# A nanobody against the chemotaxis protein CheW

The target was CheW from Micrococcales: MSASTYVTFSLGEHLVGLPVERVQEVLGALPMTPVPRADRRVAGLLNLRGQVVTGLDLRARFALPPAQEDESAGTVVVRTPGGPVALVVDRIGDVIQVDGMQPPPATLTGPIRDLVRGAYVLADSLLLDVRLDAVLALDR

The starting nanobody, numbered sequentially along its chain, was: EVQLQASGGGLVQAGGSLRLSCAASRSISSMFLMGWYRQAPGKQRELVASISGSGYAIYPDSVKGRFAISRDNAENTVYLQMNSLKPEDTAVYYCNTIDGKRRDFWGQGTQVTVSS

Backbone model:
Amino acid sequence: MSASTYVTFSLGEHLVGLPVERVQEVLGALPMTPVPRADRRVAGLLNLRGQVVTGLDLRARFALPPAQEDESAGTVVVRTPGGPVALVVDRIGDVIQVDGMQPPPATLTGPIRDLVRGAYVLADSLLLDVRLDAVLALDR
Amino acid sequence: EVQLQASGGGLVQAGGSLRLSCAASRSISSMFLMGWYRQAPGKQRELVASISGSGYAIYPDSVKGRFAISRDNAENTVYLQMNSLKPEDTAVYYCNTIDGKRRDFWGQGTQVTVSS
Repeated sequence: MSASTYVTFSLGEHLVGLPVERVQEVLGALPMTPVPRADRRVAGLLNLRGQVVTGLDLRARFALPPAQEDESAGTVVVRTPGGPVALVVDRIGDVIQVDGMQPPPATLTGPIRDLVRGAYVLADSLLLDVRLDAVLALDR
Repeated sequence: EVQLQASGGGLVQAGGSLRLSCAASRSISSMFLMGWYRQAPGKQRELVASISGSGYAIYPDSVKGRFAISRDNAENTVYLQMNSLKPEDTAVYYCNTIDGKRRDFWGQGTQVTVSS
């Protein structure tokens, strides 16, 4: 019954999150170098303190419509065994403690459902817990 | 362990300003996040402002443009400048940090009361 601390962020109408242990750092909008012929879900490459880091467009990964021009963008750098990966999101949210994960809501449909492990009920919304390893596996 | 000391609260008329301070017992330059939360009676604690180790600041819409978070690494202190205060900003304000090992630390609260 232990609480978990999550970094939250928005993707379209969804509030999504990761445990803080999986997050290396939180950054604002970053310019990325496009990669011709890369998977369409790759936002580009960035140089993070001398290391080349792949940027993943999470809207595209979740098969959501592209972000509107006037929305802020944030970057969540996650830890992986192969090195850091940058996740491009609409807006960085809060860092909150949650417990009592529920199954994904029945109304969650499409590719995003296969990328979500469950949800936490908040006062006015649901926080979707994403399967980070599944998100990063672009062959799916 | 990190000890956090919050100060600067008080009573102020609507439209006024206050500056909160949060002094840390250790270097803040390596913290993952530092921030301010508030809790009004009968409500849940909510984020007011956060600042990352790289200086990226996060604000909810309710305070954006009125509040500014900043840090002074030499003084190990995080500040919250609160301008154009409204009665709905009345709450106990808590300073928080998440360190490099993702451990969560909270300071004691400081009361902010905004009279109409």

All structures and effects described here came from computational prediction of the complex, not from measurement.

## 1. Position 58

Swapping isoleucine 58 to valine in CDR2 weakened predicted binding. Neither the starting design nor this variant settled into a reliable pose, so there were no trustworthy contacts to explain the difference. The starting design remained the template.

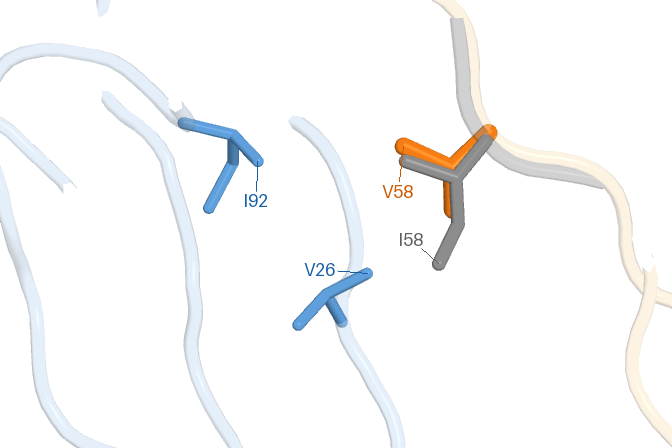
Isoleucine 58 to valine near target Val26 and Ile92, with the old binder overlaid on the new pose and the old side chain in gray, the new in orange and target residues in blue. In every panel, a dashed line is a polar contact in that particular model; the description keeps to bonds found in a majority of the models.

## 2. Positions 52 and 58

With serine 52 to phenylalanine and isoleucine 58 to valine together, predicted binding was again weaker. The variant put more hydrophobic bulk in CDR2, but its placement on CheW was still uncertain, and both swaps were dropped.

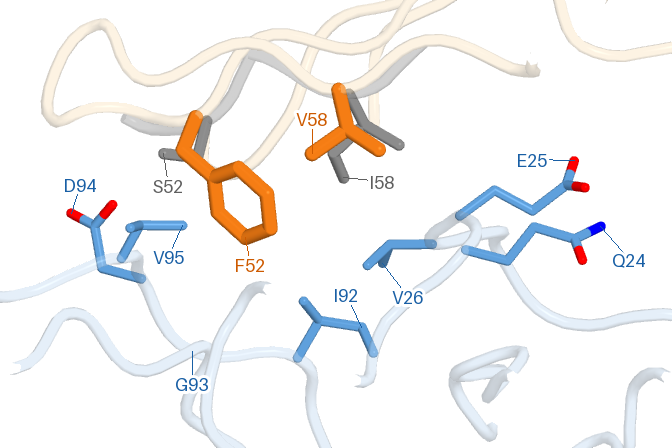
Serine 52 to phenylalanine and isoleucine 58 to valine near target Val26 and Ile92 to Val95, with the old binder overlaid on the new pose.

## 3. Positions 57 and 58

The variant combining alanine 57 to leucine with isoleucine 58 to valine was predicted to bind much more tightly. A well-defined pose emerged, with Val58 against the target's Gly93, a strand residue whose lack of a side chain allows a close approach.

Since Val58 alone had not helped, the gain needed Leu57, by itself or in partnership with the valine. Yet Leu57 made no persistent contact with CheW, so it may have acted indirectly, by shaping CDR2. This variant became the template.

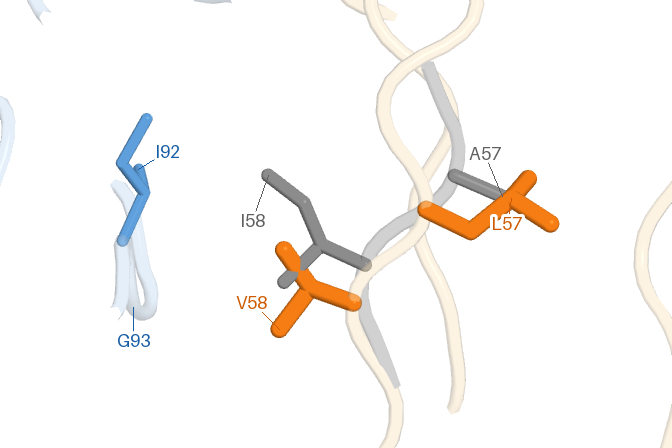
Alanine 57 to leucine and isoleucine 58 to valine, with target Ile92 and Gly93.

## 4. Positions 102 and 104

In CDR3, arginine 102 to tyrosine with aspartate 104 to serine made predicted binding far weaker. Arg102 had hydrogen-bonded to the target backbone at Val20, Val23 and Gln24 and rested against Val20, while Asp104 only grazed the target's Gln97. The variant had no dependable pose.

Tyrosine cannot reproduce arginine's fan of hydrogen-bond donors, which made it the likelier cause, although the swaps were not separated. Neither was kept.

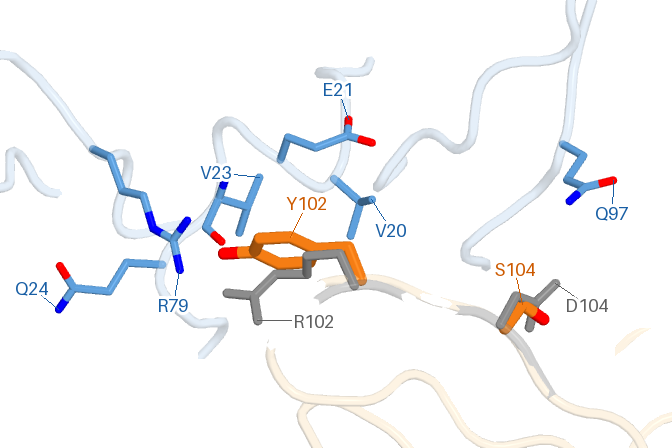
Arginine 102 to tyrosine and aspartate 104 to serine, overlaid on the template's pose with target Val20, Val23, Gln24, Arg79 and Gln97.

## 5. Position 54

Predicted binding was weaker after swapping serine 54 to histidine in CDR2. The serine had hydrogen-bonded to the target's Glu25. Histidine kept that bond and added packing against Glu25 and Leu27, so the contacts did not account for the loss. The template retained its serine.

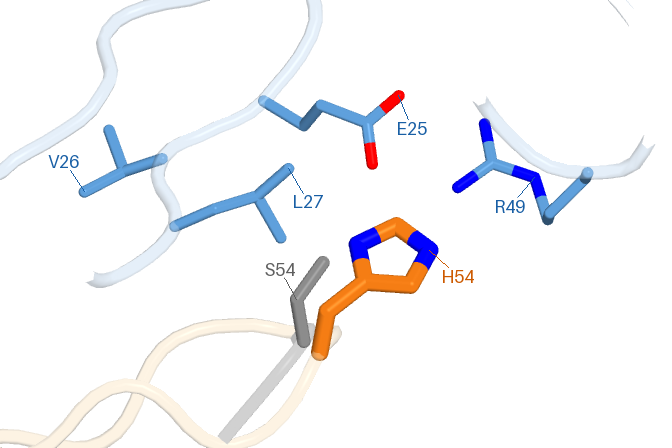
Serine 54 to histidine, with target Glu25, Val26, Leu27 and Arg49.

## 6. Positions 33 and 58

Leucine 33 to valine in CDR1, paired with valine 58 to tyrosine, gave much weaker predicted binding. Leu33 had lain against the target's Val95 and Val58 against its Gly93, but the variant could not be placed reliably. The shorter residue at 33 may have fallen short of Val95, or the ring at 58 may have crowded the strand. Both were discarded.

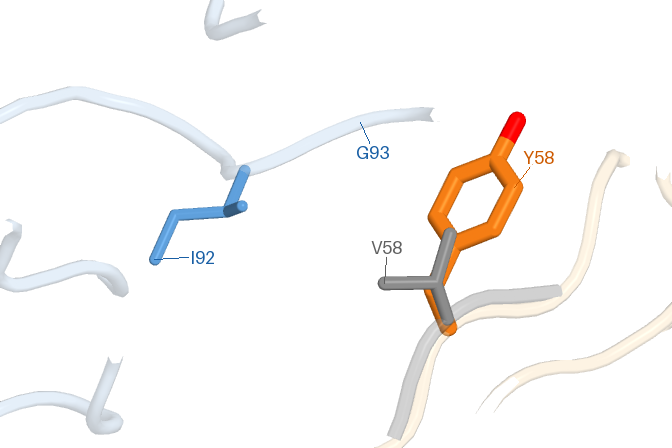
Valine 58 to tyrosine, overlaid on the template's pose with target Ile92 and Gly93.

## 7. Positions 56 and 58

A variant carrying tyrosine 56 to leucine and valine 58 to tyrosine was predicted to bind far more weakly. In the template, Tyr56 of CDR2 spread across the target's Val26, Leu27, Gly28 and Ile92, bridging two strand segments. The variant lost its defined pose, as had the previous one with Tyr58. That suggested limited room beside the target's Gly93, though Leu56 could also have contributed. The template stood.

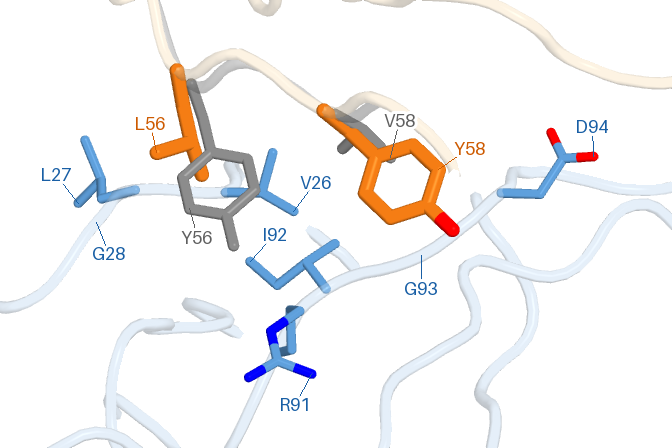
Tyrosine 56 to leucine and valine 58 to tyrosine, overlaid on the template's pose with target Val26 to Gly28 and Arg91 to Asp94.

## 8. Position 32

Changing phenylalanine 32 to histidine in CDR1 weakened predicted binding sharply. The phenyl ring had nestled against the target's Val7, Val20 and Val23, and with histidine no convincing pose remained. Imidazole is smaller and more polar, and valine side chains offer its nitrogens no partners. The site apparently needed a hydrophobic surface, and Phe32 stayed.

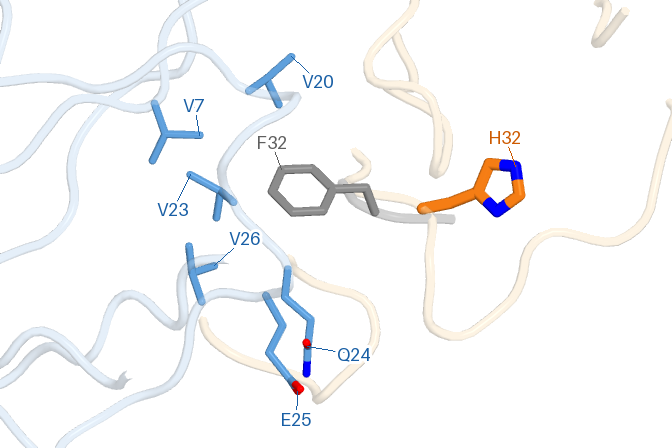
Phenylalanine 32 to histidine, overlaid on the template's pose with target Val7, Val20 and Val23.

## 9. Position 98

Isoleucine 98 to aspartate, in CDR3, left predicted binding much weaker. Ile98 had shared the target's Val95 with the binder's Leu33, and the variant's pose was uncertain. A carboxylate pressed against a valine would give up water with nothing to compensate, which probably explained the loss. The swap was not kept.

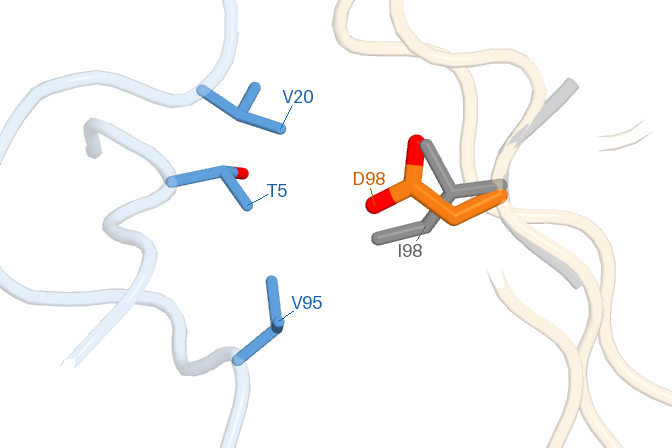
Isoleucine 98 to aspartate, overlaid on the template's pose with target Thr5, Val20 and Val95.

## 10. Positions 56 and 102

When tyrosine 56 to isoleucine was combined with arginine 102 to glutamate, predicted binding was far weaker. The swaps removed both the ring over the target's Val26 to Gly28 and the arginine's backbone hydrogen bonds, and no clear pose survived.

Arg102 sat near the target's Arg79, so a negative charge might have seemed a better match. Glutamate, however, cannot donate hydrogen bonds to backbone carbonyls. The cost could not be divided between the swaps, and the template was unchanged.

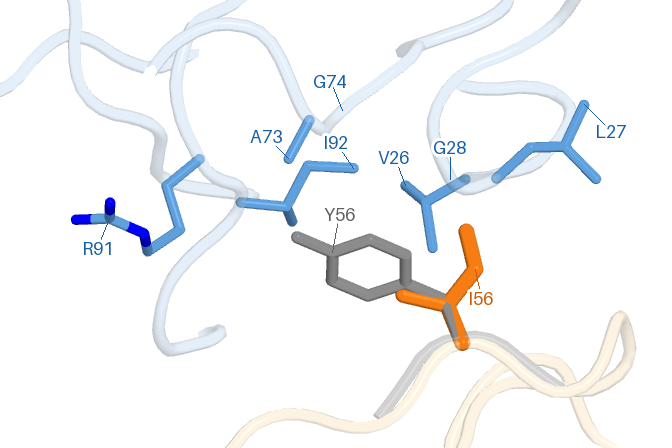
Tyrosine 56 to isoleucine, overlaid on the template's pose with target Val26, Leu27, Gly28 and Ile92.

## 11. Position 101

With lysine 101 to arginine in CDR3, the nanobody was predicted to bind more weakly. The charge was conserved and neither side chain touched CheW consistently, so the contacts offered no explanation. Lys101 was retained.

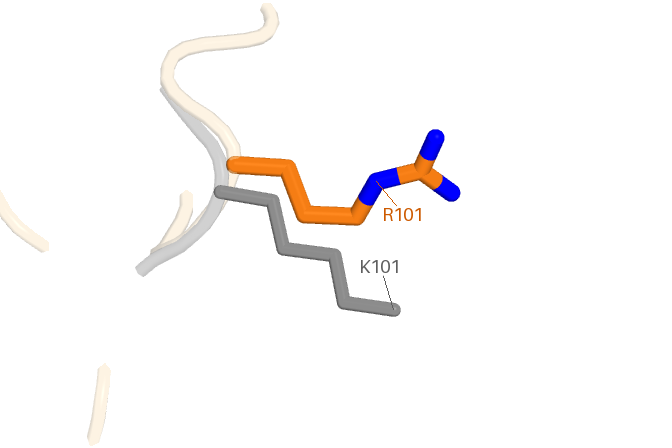
Lysine 101 to arginine, with no target residue close enough to be drawn.

## 12. Position 56

On its own, tyrosine 56 to leucine gave weaker predicted binding. Leucine still reached the target's Val26, Leu27 and Ile92 but no longer covered Gly28, which a flat ring probably suits better. The loss was milder than in variant 7, implicating Tyr58 in that larger drop. The template kept Tyr56.

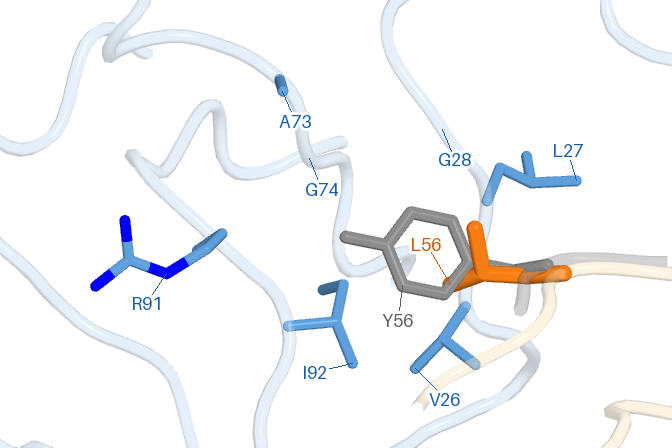
Tyrosine 56 to leucine, with target Val26, Leu27, Gly28 and Ile92.

## 13. Position 52

Serine 52 to phenylalanine, alone this time, made predicted binding much stronger. The serine had hydrogen-bonded to the backbone of the target's Val26. Phenylalanine traded that bond for packing against Val26, Ile92 and Val95, while the binder's Phe32 lost touch with the target's Val20. Burying this hydrophobic patch apparently outweighed both losses.

Variant 2 had differed from this one only in lacking Leu57, so the ring's benefit seemed to depend on the surrounding loop. This variant became the new template.

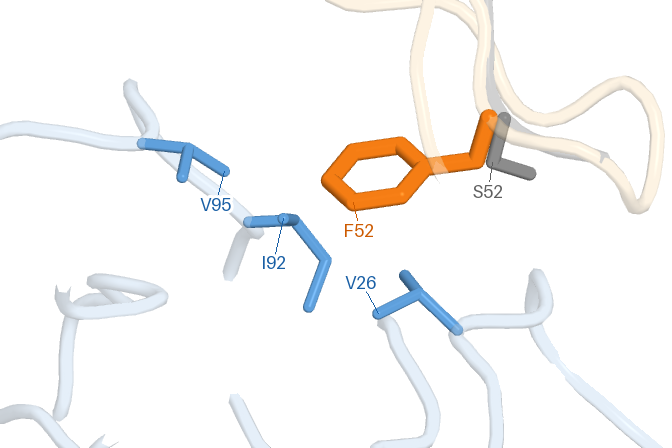
Serine 52 to phenylalanine, with target Val26, Ile92 and Val95.

## 14. Positions 52 and 56

Phenylalanine 52 to tryptophan with tyrosine 56 to methionine left predicted binding essentially unchanged. The indole kept the phenylalanine's partners and extended to the target's Val7, while methionine held Leu27, Gly28 and Ile92 but let go of Val26. Elsewhere, the binder's Phe32 regained target Val20, its Ser54 met target Leu27, and its Val58 left target Gly93. Gains and losses may have cancelled, and neither swap was carried forward.

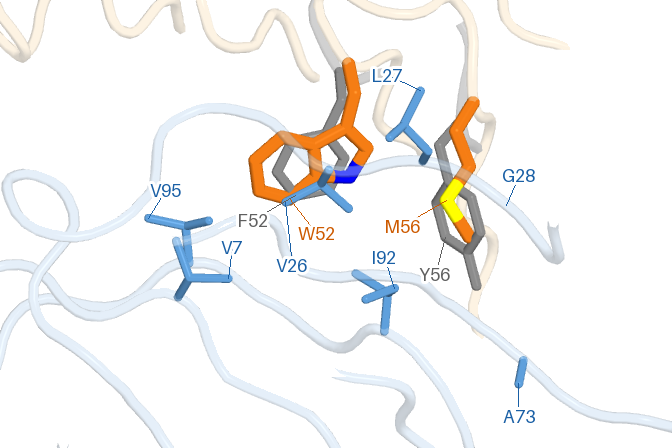
Phenylalanine 52 to tryptophan and tyrosine 56 to methionine, with target Val7, Val26 to Gly28, Ile92 and Val95.

## 15. Position 101

Repeated on the Phe52 template, lysine 101 to arginine produced far weaker predicted binding. Again neither residue had a lasting contact with CheW, but the pose shifted and the binder's framework Tyr37 stopped packing against the target's Asp94. An indirect effect on CDR3 conformation was plausible, though the contacts did not establish it. The lysine stayed.

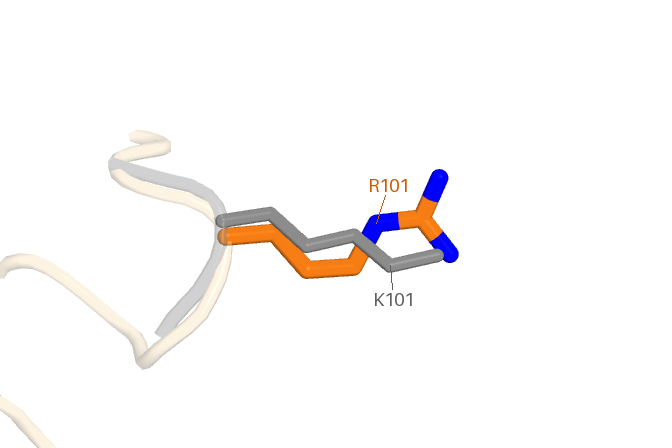
Lysine 101 to arginine, with the old binder overlaid on the new pose and no target residue close enough to be drawn.

## 16. Positions 103 and 104

The CDR3 variant with arginine 103 to glutamate and aspartate 104 to serine was predicted to bind more tightly. Position 103 had no stable target contact before or after, and Ser104 gave up the hydrogen bond that Asp104 made to the target's Gln97 in this template. The contacts therefore did not explain the gain, which may have reflected the loop's altered charge or shape. Neither swap could be credited alone, and both were kept.

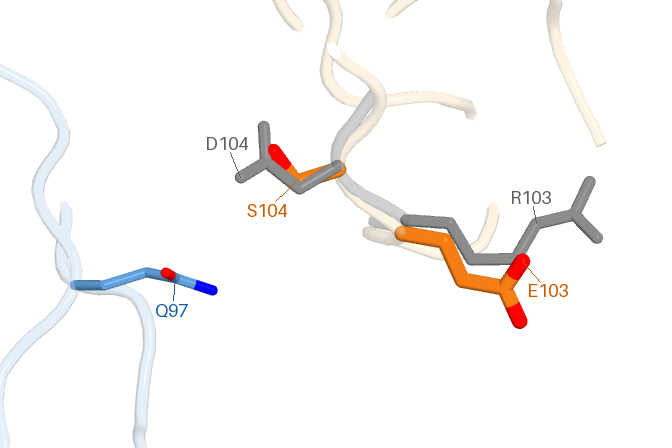
Arginine 103 to glutamate and aspartate 104 to serine, with target Gln97.

## What CheW wants from a binder

Variant 16 was the best design, carrying Phe52, Leu57, Val58, Glu103 and Ser104. It had a confidently modelled interface and was predicted to bind far more tightly than the starting nanobody.

Its sequence was: EVQLQASGGGLVQAGGSLRLSCAASRSISSMFLMGWYRQAPGKQRELVASIFGSGYLVYPDSVKGRFAISRDNAENTVYLQMNSLKPEDTAVYYCNTIDGKRESFWGQGTQVTVSS

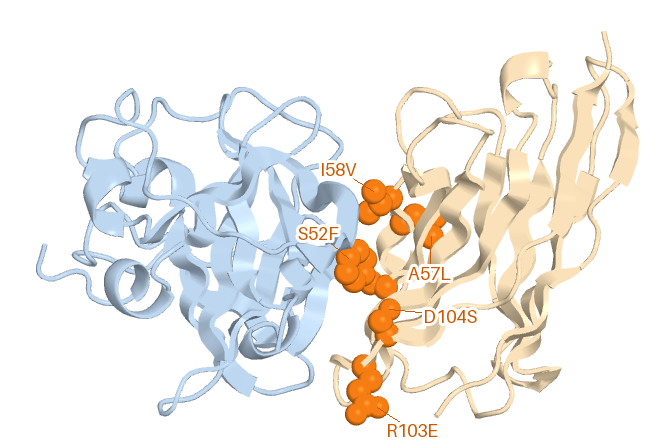
The final complex, with CheW in pale blue, the nanobody in pale orange and side chains that differ from the start as orange spheres.

The predictions favored hydrophobic coverage of CheW's strands. On the binder, that meant a large aromatic at 52 against target Val26, Ile92 and Val95, tyrosine at 56 across target Val26 to Gly28, and phenylalanine at 32 against target Val7 and Val23. Aliphatic Leu33 and Ile98 met target Val95, and compact Val58 fitted beside target Ile92 and Gly93.

Polar contacts completed the modelled interface. The binder's Arg102 hydrogen-bonded to the target backbone at Val20, Val23 and Gln24, and its Ser54 to that of Val26. In the framework, Tyr37 bonded to target Asp94 and the Val95 backbone, and Leu47 packed against Asp94, though neither binder position was varied.

The predictions disfavored polar replacements at binder positions 32 and 98, histidine at 54, leucine at 56, arginine at 101 and, on evidence from paired swaps, tyrosine at 58 or the loss of Arg102. They also favored Leu57 and the Glu103–Ser104 pair, so loop residues without a steady target contact deserved attention too.